Side-chain chemistry of a minibinder against a Pseudomonas DUF2591 protein

How can a helical binder cover a surface that mixes oily and charged groups? This site on a DUF2591 domain-containing protein from Pseudomonas sets aromatic rings, leucine and methionine beside glutamates and an arginine. Burying nonpolar groups is generally favorable, but polar groups that lose water need new partners.

Target sequence: MNDCELLDLAAKAAGIDLEENRHCPSGGIWIVDKKSGLDVIWSPLTNDGDAMRLATSLQLSILWFTNLQYVMVERRGFGENIGWTEDADRGGALRRAITVVAAQIGTTFP

Starting binder, 86 residues: MSEIDKILKKLEKRIEKLAEKIIKKLGELGKEDSLEAKYFKKNVEHAKKIAKSVPDLDKDAKEEAKEVFEEIIENLEELLEDLEEQ

Predicted structure:
């Protein structure tokens, strides 16, 4: 599953209404921010705030295994494990694990 | 063999038994190529990768492997429950 497909499914789980293909060439999806009314990029794979809000909205569990060097994200019947070799990559691992689990949940919606 | 090593072997066997039941159920439902099957295979592959590394892990990493196997078991049990409801 490519990142565009992941984002579409994750957006579905997050309740983001996708009317047409609005994928940004640099990544993410253009959405309308309800508070400001402005178009913003939603990018849980690359933006910490977007990832955390996604994990919060879906009540995902985040489990760190520092000695094994990976993070596990899960919610009933869904889960993903993303590993790293460099500590600097931990944030990207978490964002990807969150996005993948959100996409798994998104597959259960019509 | 240490106590943690015995526990890890028991958990690995539990994962194998769950995997056999899930494979059978996926076959009965015609879902061998479904997203559920992909996620199931990912969990089993992850457990196998950790199990191969266990002899090289220190005590703290072995305790983490135990927690990982327990989480995988919970995920597989929930998947099996959901499949049995179909």
């Amino acid at each position: 599953m490519n990142d565009c497909e992941l984002l579409d499914l994750a957006a579905k789980a997050a309740g983001i209404d996708l009317e047409e293909n609005r994928h940004c060439p640099s990544g993410g999806i253009w959405i309308v921010d309800k508070k400001s009314g402005l178009d913003v990029i939603w990018s849980p794979l690359t933006n910490d705030g977007d990832a955390m809000r996604l994990a919060t909205s879906l009540q995902l569990s985040i489990l760190w295994f520092t000695n094994l060097q990976y993070v596990m994200v899960e919610r009933r019947g869904f889960g993903e494990n993303i590993g790293w070799t460099e500590d600097a990559d931990r944030g990207g691992a978490l964002r990807r694990a969150i996005t993948v689990v959100a996409a798994q949940i998104g597959t259960t919606f019509p | 063999m240490s106590e943690i090593d015995k526990i890890l072997k028991k958990l690995e066997k539990r994962i194998e038994k769950l995997a056999e039941k899930i494979i059978k159920k996926l076959g009965e439902l015609g879902k061998e190529d479904s997203l559920e099957a992909k996620y199931f295979k990912k969990n089993v592959e992850h457990a196998k990768k950790i199990a191969k590394s266990v002899p090289d892990l220190d005590k703290d990493a072995k305790e983490e492997a135990k927690e990982v196997f327990e989480e995988i078991i919970e995920n597989l049990e929930e998947l099996l429950e959901d499949l049995e409801e179909q």

All structures and outcomes here come from computation, with nothing measured by experiment. Target residues are always marked as such, and all others belong to the binder, whose second and third helices lie against the target's strands and loops. Each mutant is made from and compared with the reference, the best design so far.

1. What does Ala51Tyr do in helix 2? The mutant ranks about level with the start, which remains the reference. Neither the small methyl group nor the large phenol ring makes lasting contact with the target.

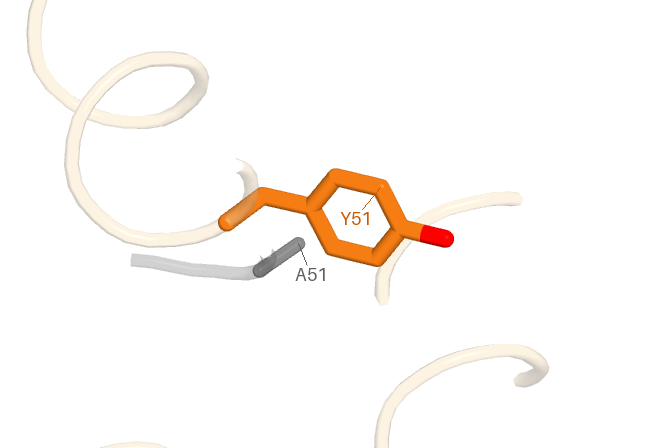
Ala51Tyr, with the old side chain gray and the new orange; target residues, blue in close-ups, are too distant to appear here. Only one of the repeated predictions is pictured each time, with dashes for its possible hydrogen bonds; a bond that most other predictions lack is treated as absent in the text.

2. How does His46Leu + Glu64Ile fare? It ranks worse. In the reference, His46 lies against target Tyr70 and Asn81, while Glu64 hydrogen-bonds to the backbone of target Thr66, Asn67 and Leu68. An isoleucine side chain cannot make those bonds, but the mutant has no reliable placement, and neither substitution can be blamed alone.

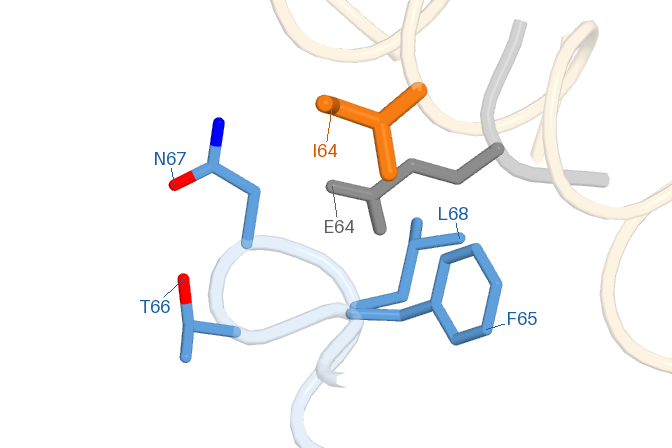
Glu64Ile beside target Phe65, Thr66, Asn67 and Leu68.

3. Does Tyr39Leu change predicted binding? Not appreciably. This helix 2 position trades contact with target Gln104 for target Phe78, and Leu35 leaves target Thr107. The new nonpolar contact may offset those losses.

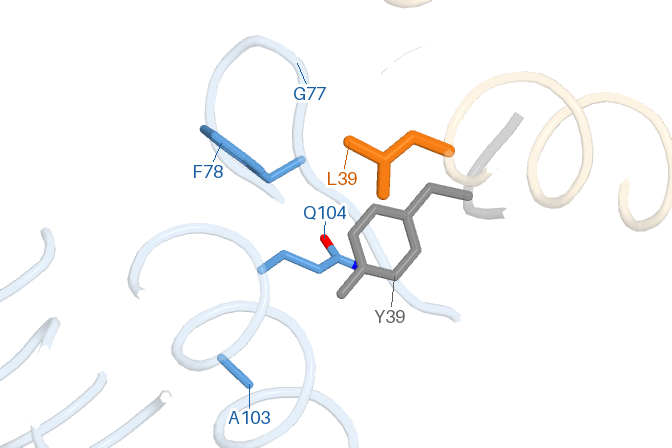
Tyr39Leu with target Gly77, Phe78, Ala103 and Gln104.

4. What follows from Glu67Asp in helix 3? The ranking is essentially unchanged. The shorter acid only grazes target Phe65, where glutamate rests against the ring, and Leu35 again leaves target Thr107. Neither contact appears to matter much.

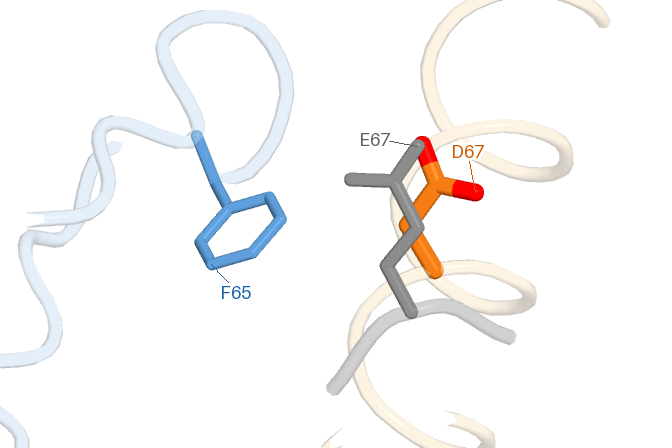
Glu67Asp near target Phe65.

5. Where does Asp60Glu + Glu71His rank? It scores far above the start and becomes the reference. Glu71 lies on target Leu63 and Met72, close to the like charge of target Glu74. Histidine keeps that packing and hydrogen-bonds to the acid, plausibly replacing repulsion with attraction. Elsewhere, His46 gains a hydrogen bond to target Asn81 and Leu35 loses its packing with target Thr107. Either residue at 60 only brushes target Asn67, but the two substitutions' effects cannot be separated.

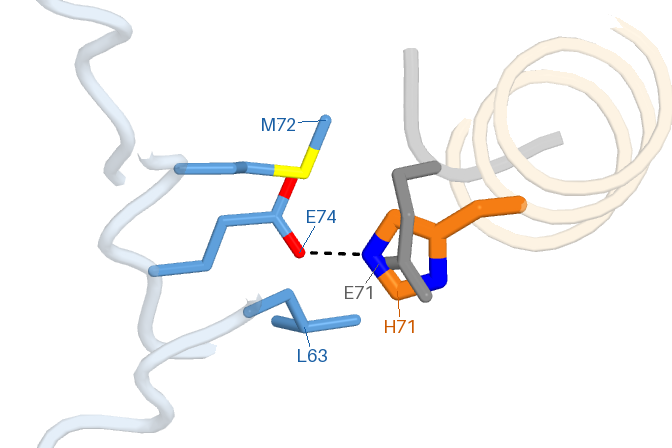
Glu71His with target Leu63, Met72 and Glu74.

6. What is the effect of Tyr39Ser? Predicted binding is weaker. In this reference the tyrosine covers target Gly77 and Phe78, whereas serine scarcely reaches the glycine. His46 also loses its hydrogen bond to target Asn81. Since leucine is tolerated in mutant 3, the likely need is nonpolar bulk.

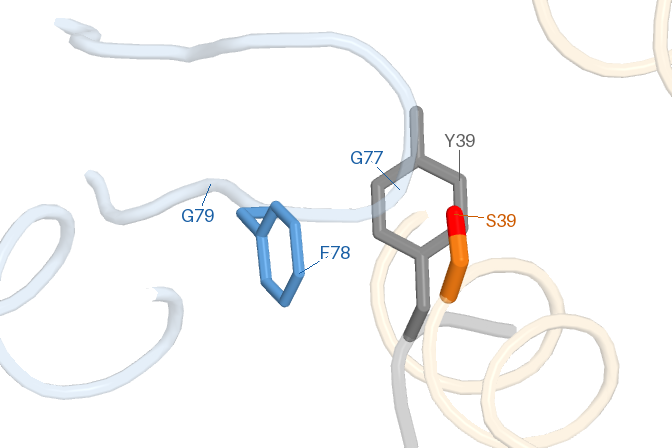
Tyr39Ser beside target Gly77, Phe78 and Gly79.

7. How does Tyr39Leu + Glu67Val compare? It is a poorer predicted binder. Leu39 keeps target Phe78 but gives up target Gly77. Val67 settles against target Phe65 and Val68 reaches target Met72, yet His71 leaves that methionine, Asn75 loses its bond to target Glu74, and Glu78 comes off target Arg76. These losses along helix 3 may outweigh the gains.

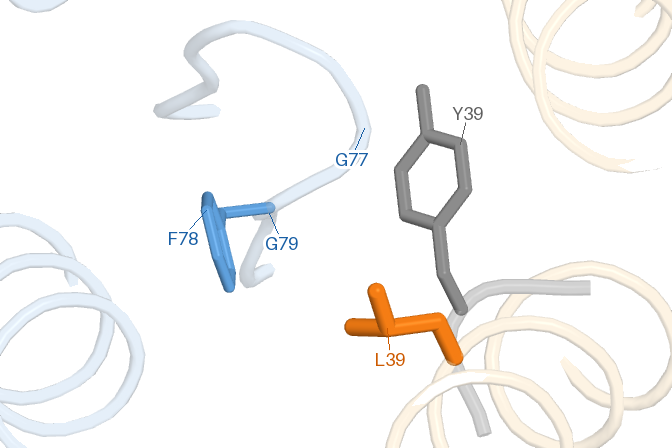
Tyr39Leu with target Gly77, Phe78 and Gly79.

8. What happens with Asn75Ser? The mutant scores below the reference. The asparagine amide on helix 3 hydrogen-bonds to target Glu74, and serine seems too short to do so. His46 also loses its bond to target Asn81, while Glu78 exchanges packing for a salt bridge with target Arg76.

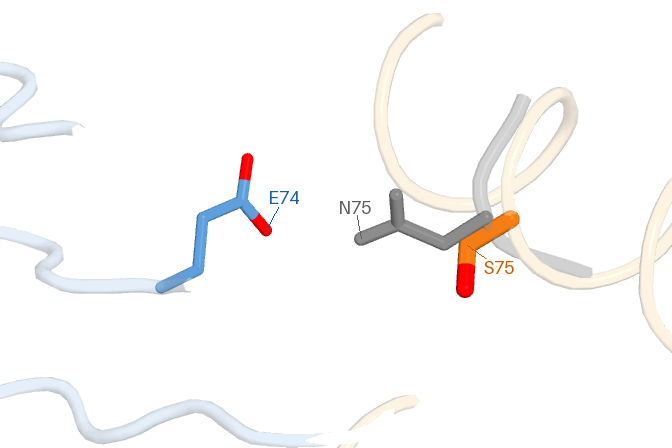
Asn75Ser near target Glu74.

9. What does Ala61Leu + His71Tyr do to the ranking? It ranks far worse. Ala61 sits against target Asn67, and His71 against target Leu63, Met72 and Glu74. Both replacements add bulk to helix 3, so crowding is possible, but the modelled complex is too uncertain to show a cause.

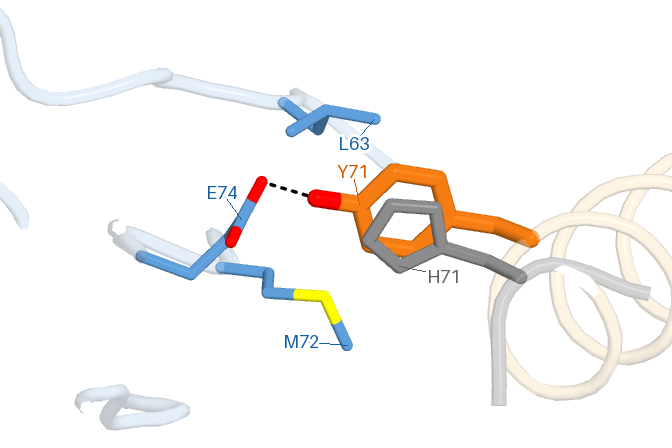
His71Tyr with target Leu63, Met72 and Glu74.

10. Is Ile15Ser + Leu57Asp predicted to bind better or worse? Worse. Leu57, in a binder loop, meets target Leu68, and aspartate gives up that hydrophobic pairing. Ala61 also leaves target Asn67, although His46 gains target Met72. Position 15 in helix 1 has no lasting target contact either way, so any effect there is presumably indirect.

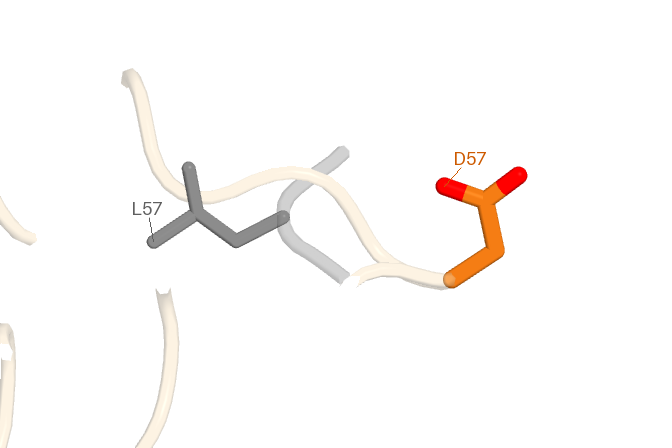
Leu57Asp, with the old binder overlaid on the new pose and no target residue near enough to draw.

11. And Leu57Ser on its own? This mutant also ranks worse. Again position 57 parts from target Leu68, and Ala61 from target Asn67. With no added charge and no change in helix 1, the result points to the missing leucine contact.

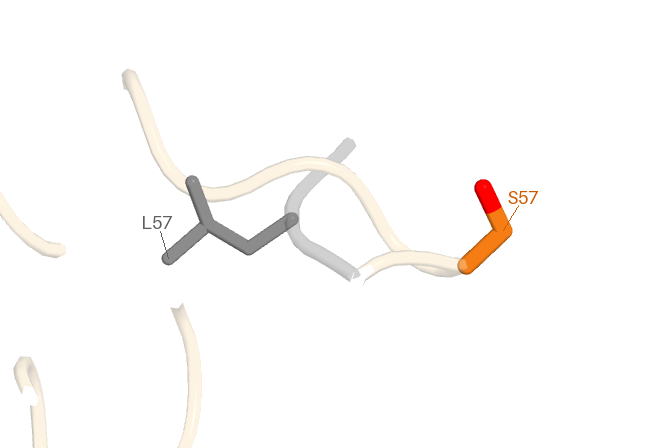
Leu57Ser, with the old binder superimposed on the new pose and no target residue within drawing range.

12. How does His46Phe fare? It is a better predicted binder and becomes the reference. Histidine on helix 2 both touches and hydrogen-bonds to target Tyr70 and Asn81. Phenylalanine gives up the bonds, keeps both neighbors and adds target Met72. A larger nonpolar ring apparently suits this patch of strands well enough to repay the lost bonds.

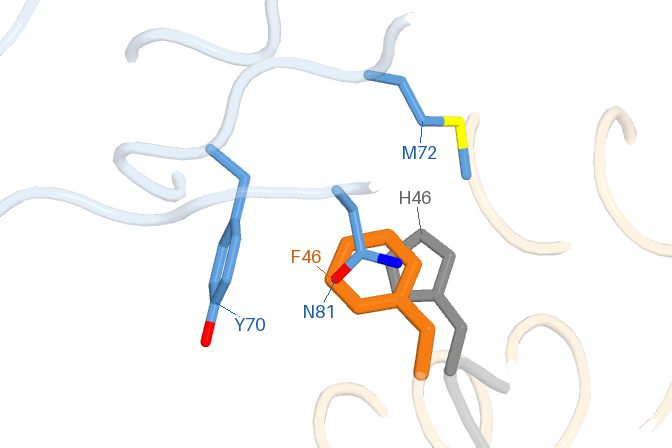
His46Phe among target Tyr70, Met72 and Asn81.

13. What comes of Phe46Thr + Glu81Asp? Predicted binding is far weaker. Threonine hydrogen-bonds to target Asn81 but loses the ring's packing, and the shorter acid at 81 drops a salt bridge to target Arg76. Ile50, His71 and Glu78 also lose their packing with target Tyr70, Met72 and Arg76, respectively, suggesting that both helices sit less snugly.

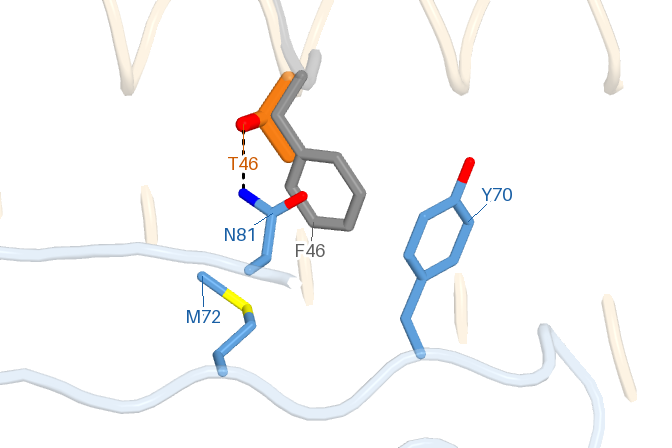
Phe46Thr with target Tyr70, Met72 and Asn81.

14. Where does Leu35Arg + His71Glu land? It scores above the reference and replaces it. Leu35 on helix 2 only skims target Thr107 and Thr108, whereas arginine lies along target Phe78 and hydrogen-bonds to the backbone of target Gly77. The restored Glu71 keeps target Met72, loses target Leu63, and faces target Glu74 with like charge in place of a hydrogen bond. The arginine's gains may outweigh a cost at 71, though neither substitution is tested alone.

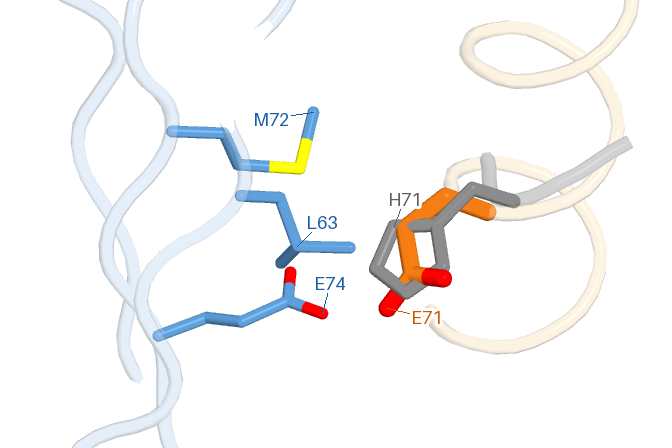
His71Glu beside target Leu63, Met72 and Glu74.

15. What about Phe46Lys + Lys49Ser? It is predicted to bind worse. Lys46 still meets target Tyr70 and Asn81 but misses target Met72, and its charge probably suits this largely nonpolar patch poorly. Ser49 loses a glancing contact with target Tyr70, and Ile50 comes away from the same ring.

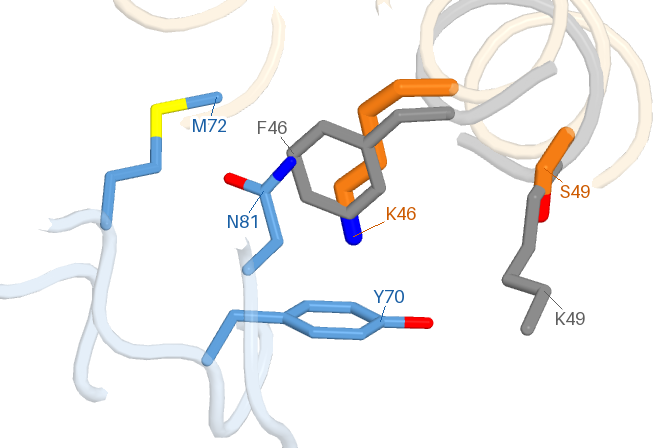
Phe46Lys + Lys49Ser with target Tyr70, Met72 and Asn81.

16. Does Tyr39Phe + Val68Leu shift the ranking? It stays about level, and the reference is kept. Phe39 covers target Gly77 and Phe78 as tyrosine does, and the binder's Leu68 takes over valine's contact with target Phe65. The tyrosine hydroxyl therefore looks dispensable.

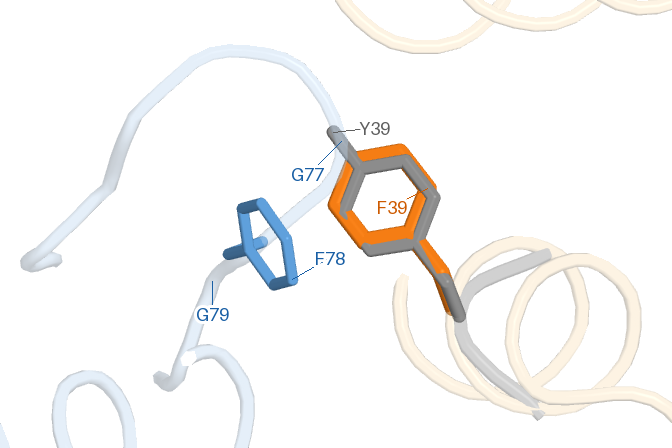
Tyr39Phe next to target Gly77, Phe78 and Gly79.

17. How does Ile50Trp + Ala61Glu compare? It is a far poorer predicted binder. Ile50 on helix 2 rests on target Tyr70, and Ala61 just reaches target Asn67 and Leu68. The larger replacements may not fit, but the mutant cannot be placed with confidence, so its contacts offer no explanation.

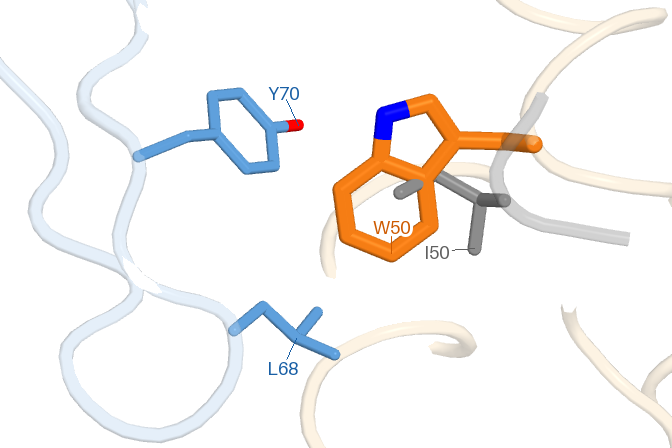
Ile50Trp near target Leu68 and Tyr70.

18. What does Glu71Trp + Glu81Phe do? It ranks worse. Tryptophan removes the like-charge pairing and adds target Leu63 to its contacts with target Met72 and Glu74. Phe81, however, hardly reaches target Arg76, where glutamate forms a salt bridge. Either that loss or the indole's bulk could be responsible.

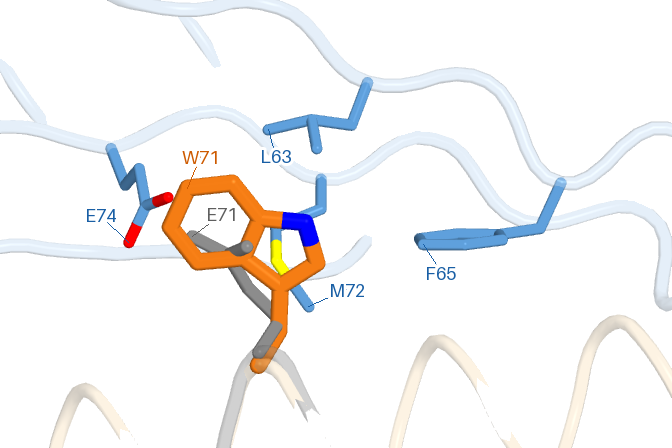
Glu71Trp with target Leu63, Phe65, Met72 and Glu74.

The best design overall is mutant 14, which ranks far better than the start and has a confidently predicted interface. It carries Leu35Arg + His46Phe + Asp60Glu, with position 71 back at glutamate.

Final sequence: MSEIDKILKKLEKRIEKLAEKIIKKLGELGKEDSREAKYFKKNVEFAKKIAKSVPDLDKEAKEEAKEVFEEIIENLEELLEDLEEQ

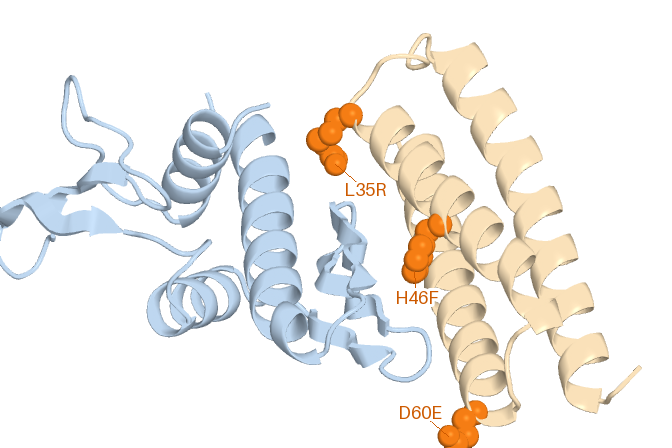
The whole final complex, with the target pale blue, the binder pale orange and side chains that differ from the start as orange spheres.

What does this target want from a binder? The predictions favor nonpolar cover supported by polar side chains long enough to reach their partners. Single substitutions support phenylalanine at 46 over target Tyr70 and Met72, a bulky residue at 39 by target Phe78, leucine at 57 against target Leu68, and asparagine at 75 for target Glu74.

With less direct support, they favor Arg35 and Glu64 bonding to the target's loop backbones, Ile50 and Val68 on its aromatic rings, a small residue at 61, and Glu81 joining Asp82 in salt bridges to target Arg76. Histidine and glutamate at 71 each appear in an improved mutant, so that choice remains open.

The predictions argue against serine at 39, 57 or 75. On evidence from paired substitutions only, they also discourage leucine, threonine or lysine at 46, tryptophan at 50, tyrosine or tryptophan at 71, and giving up glutamate at 64 or 81.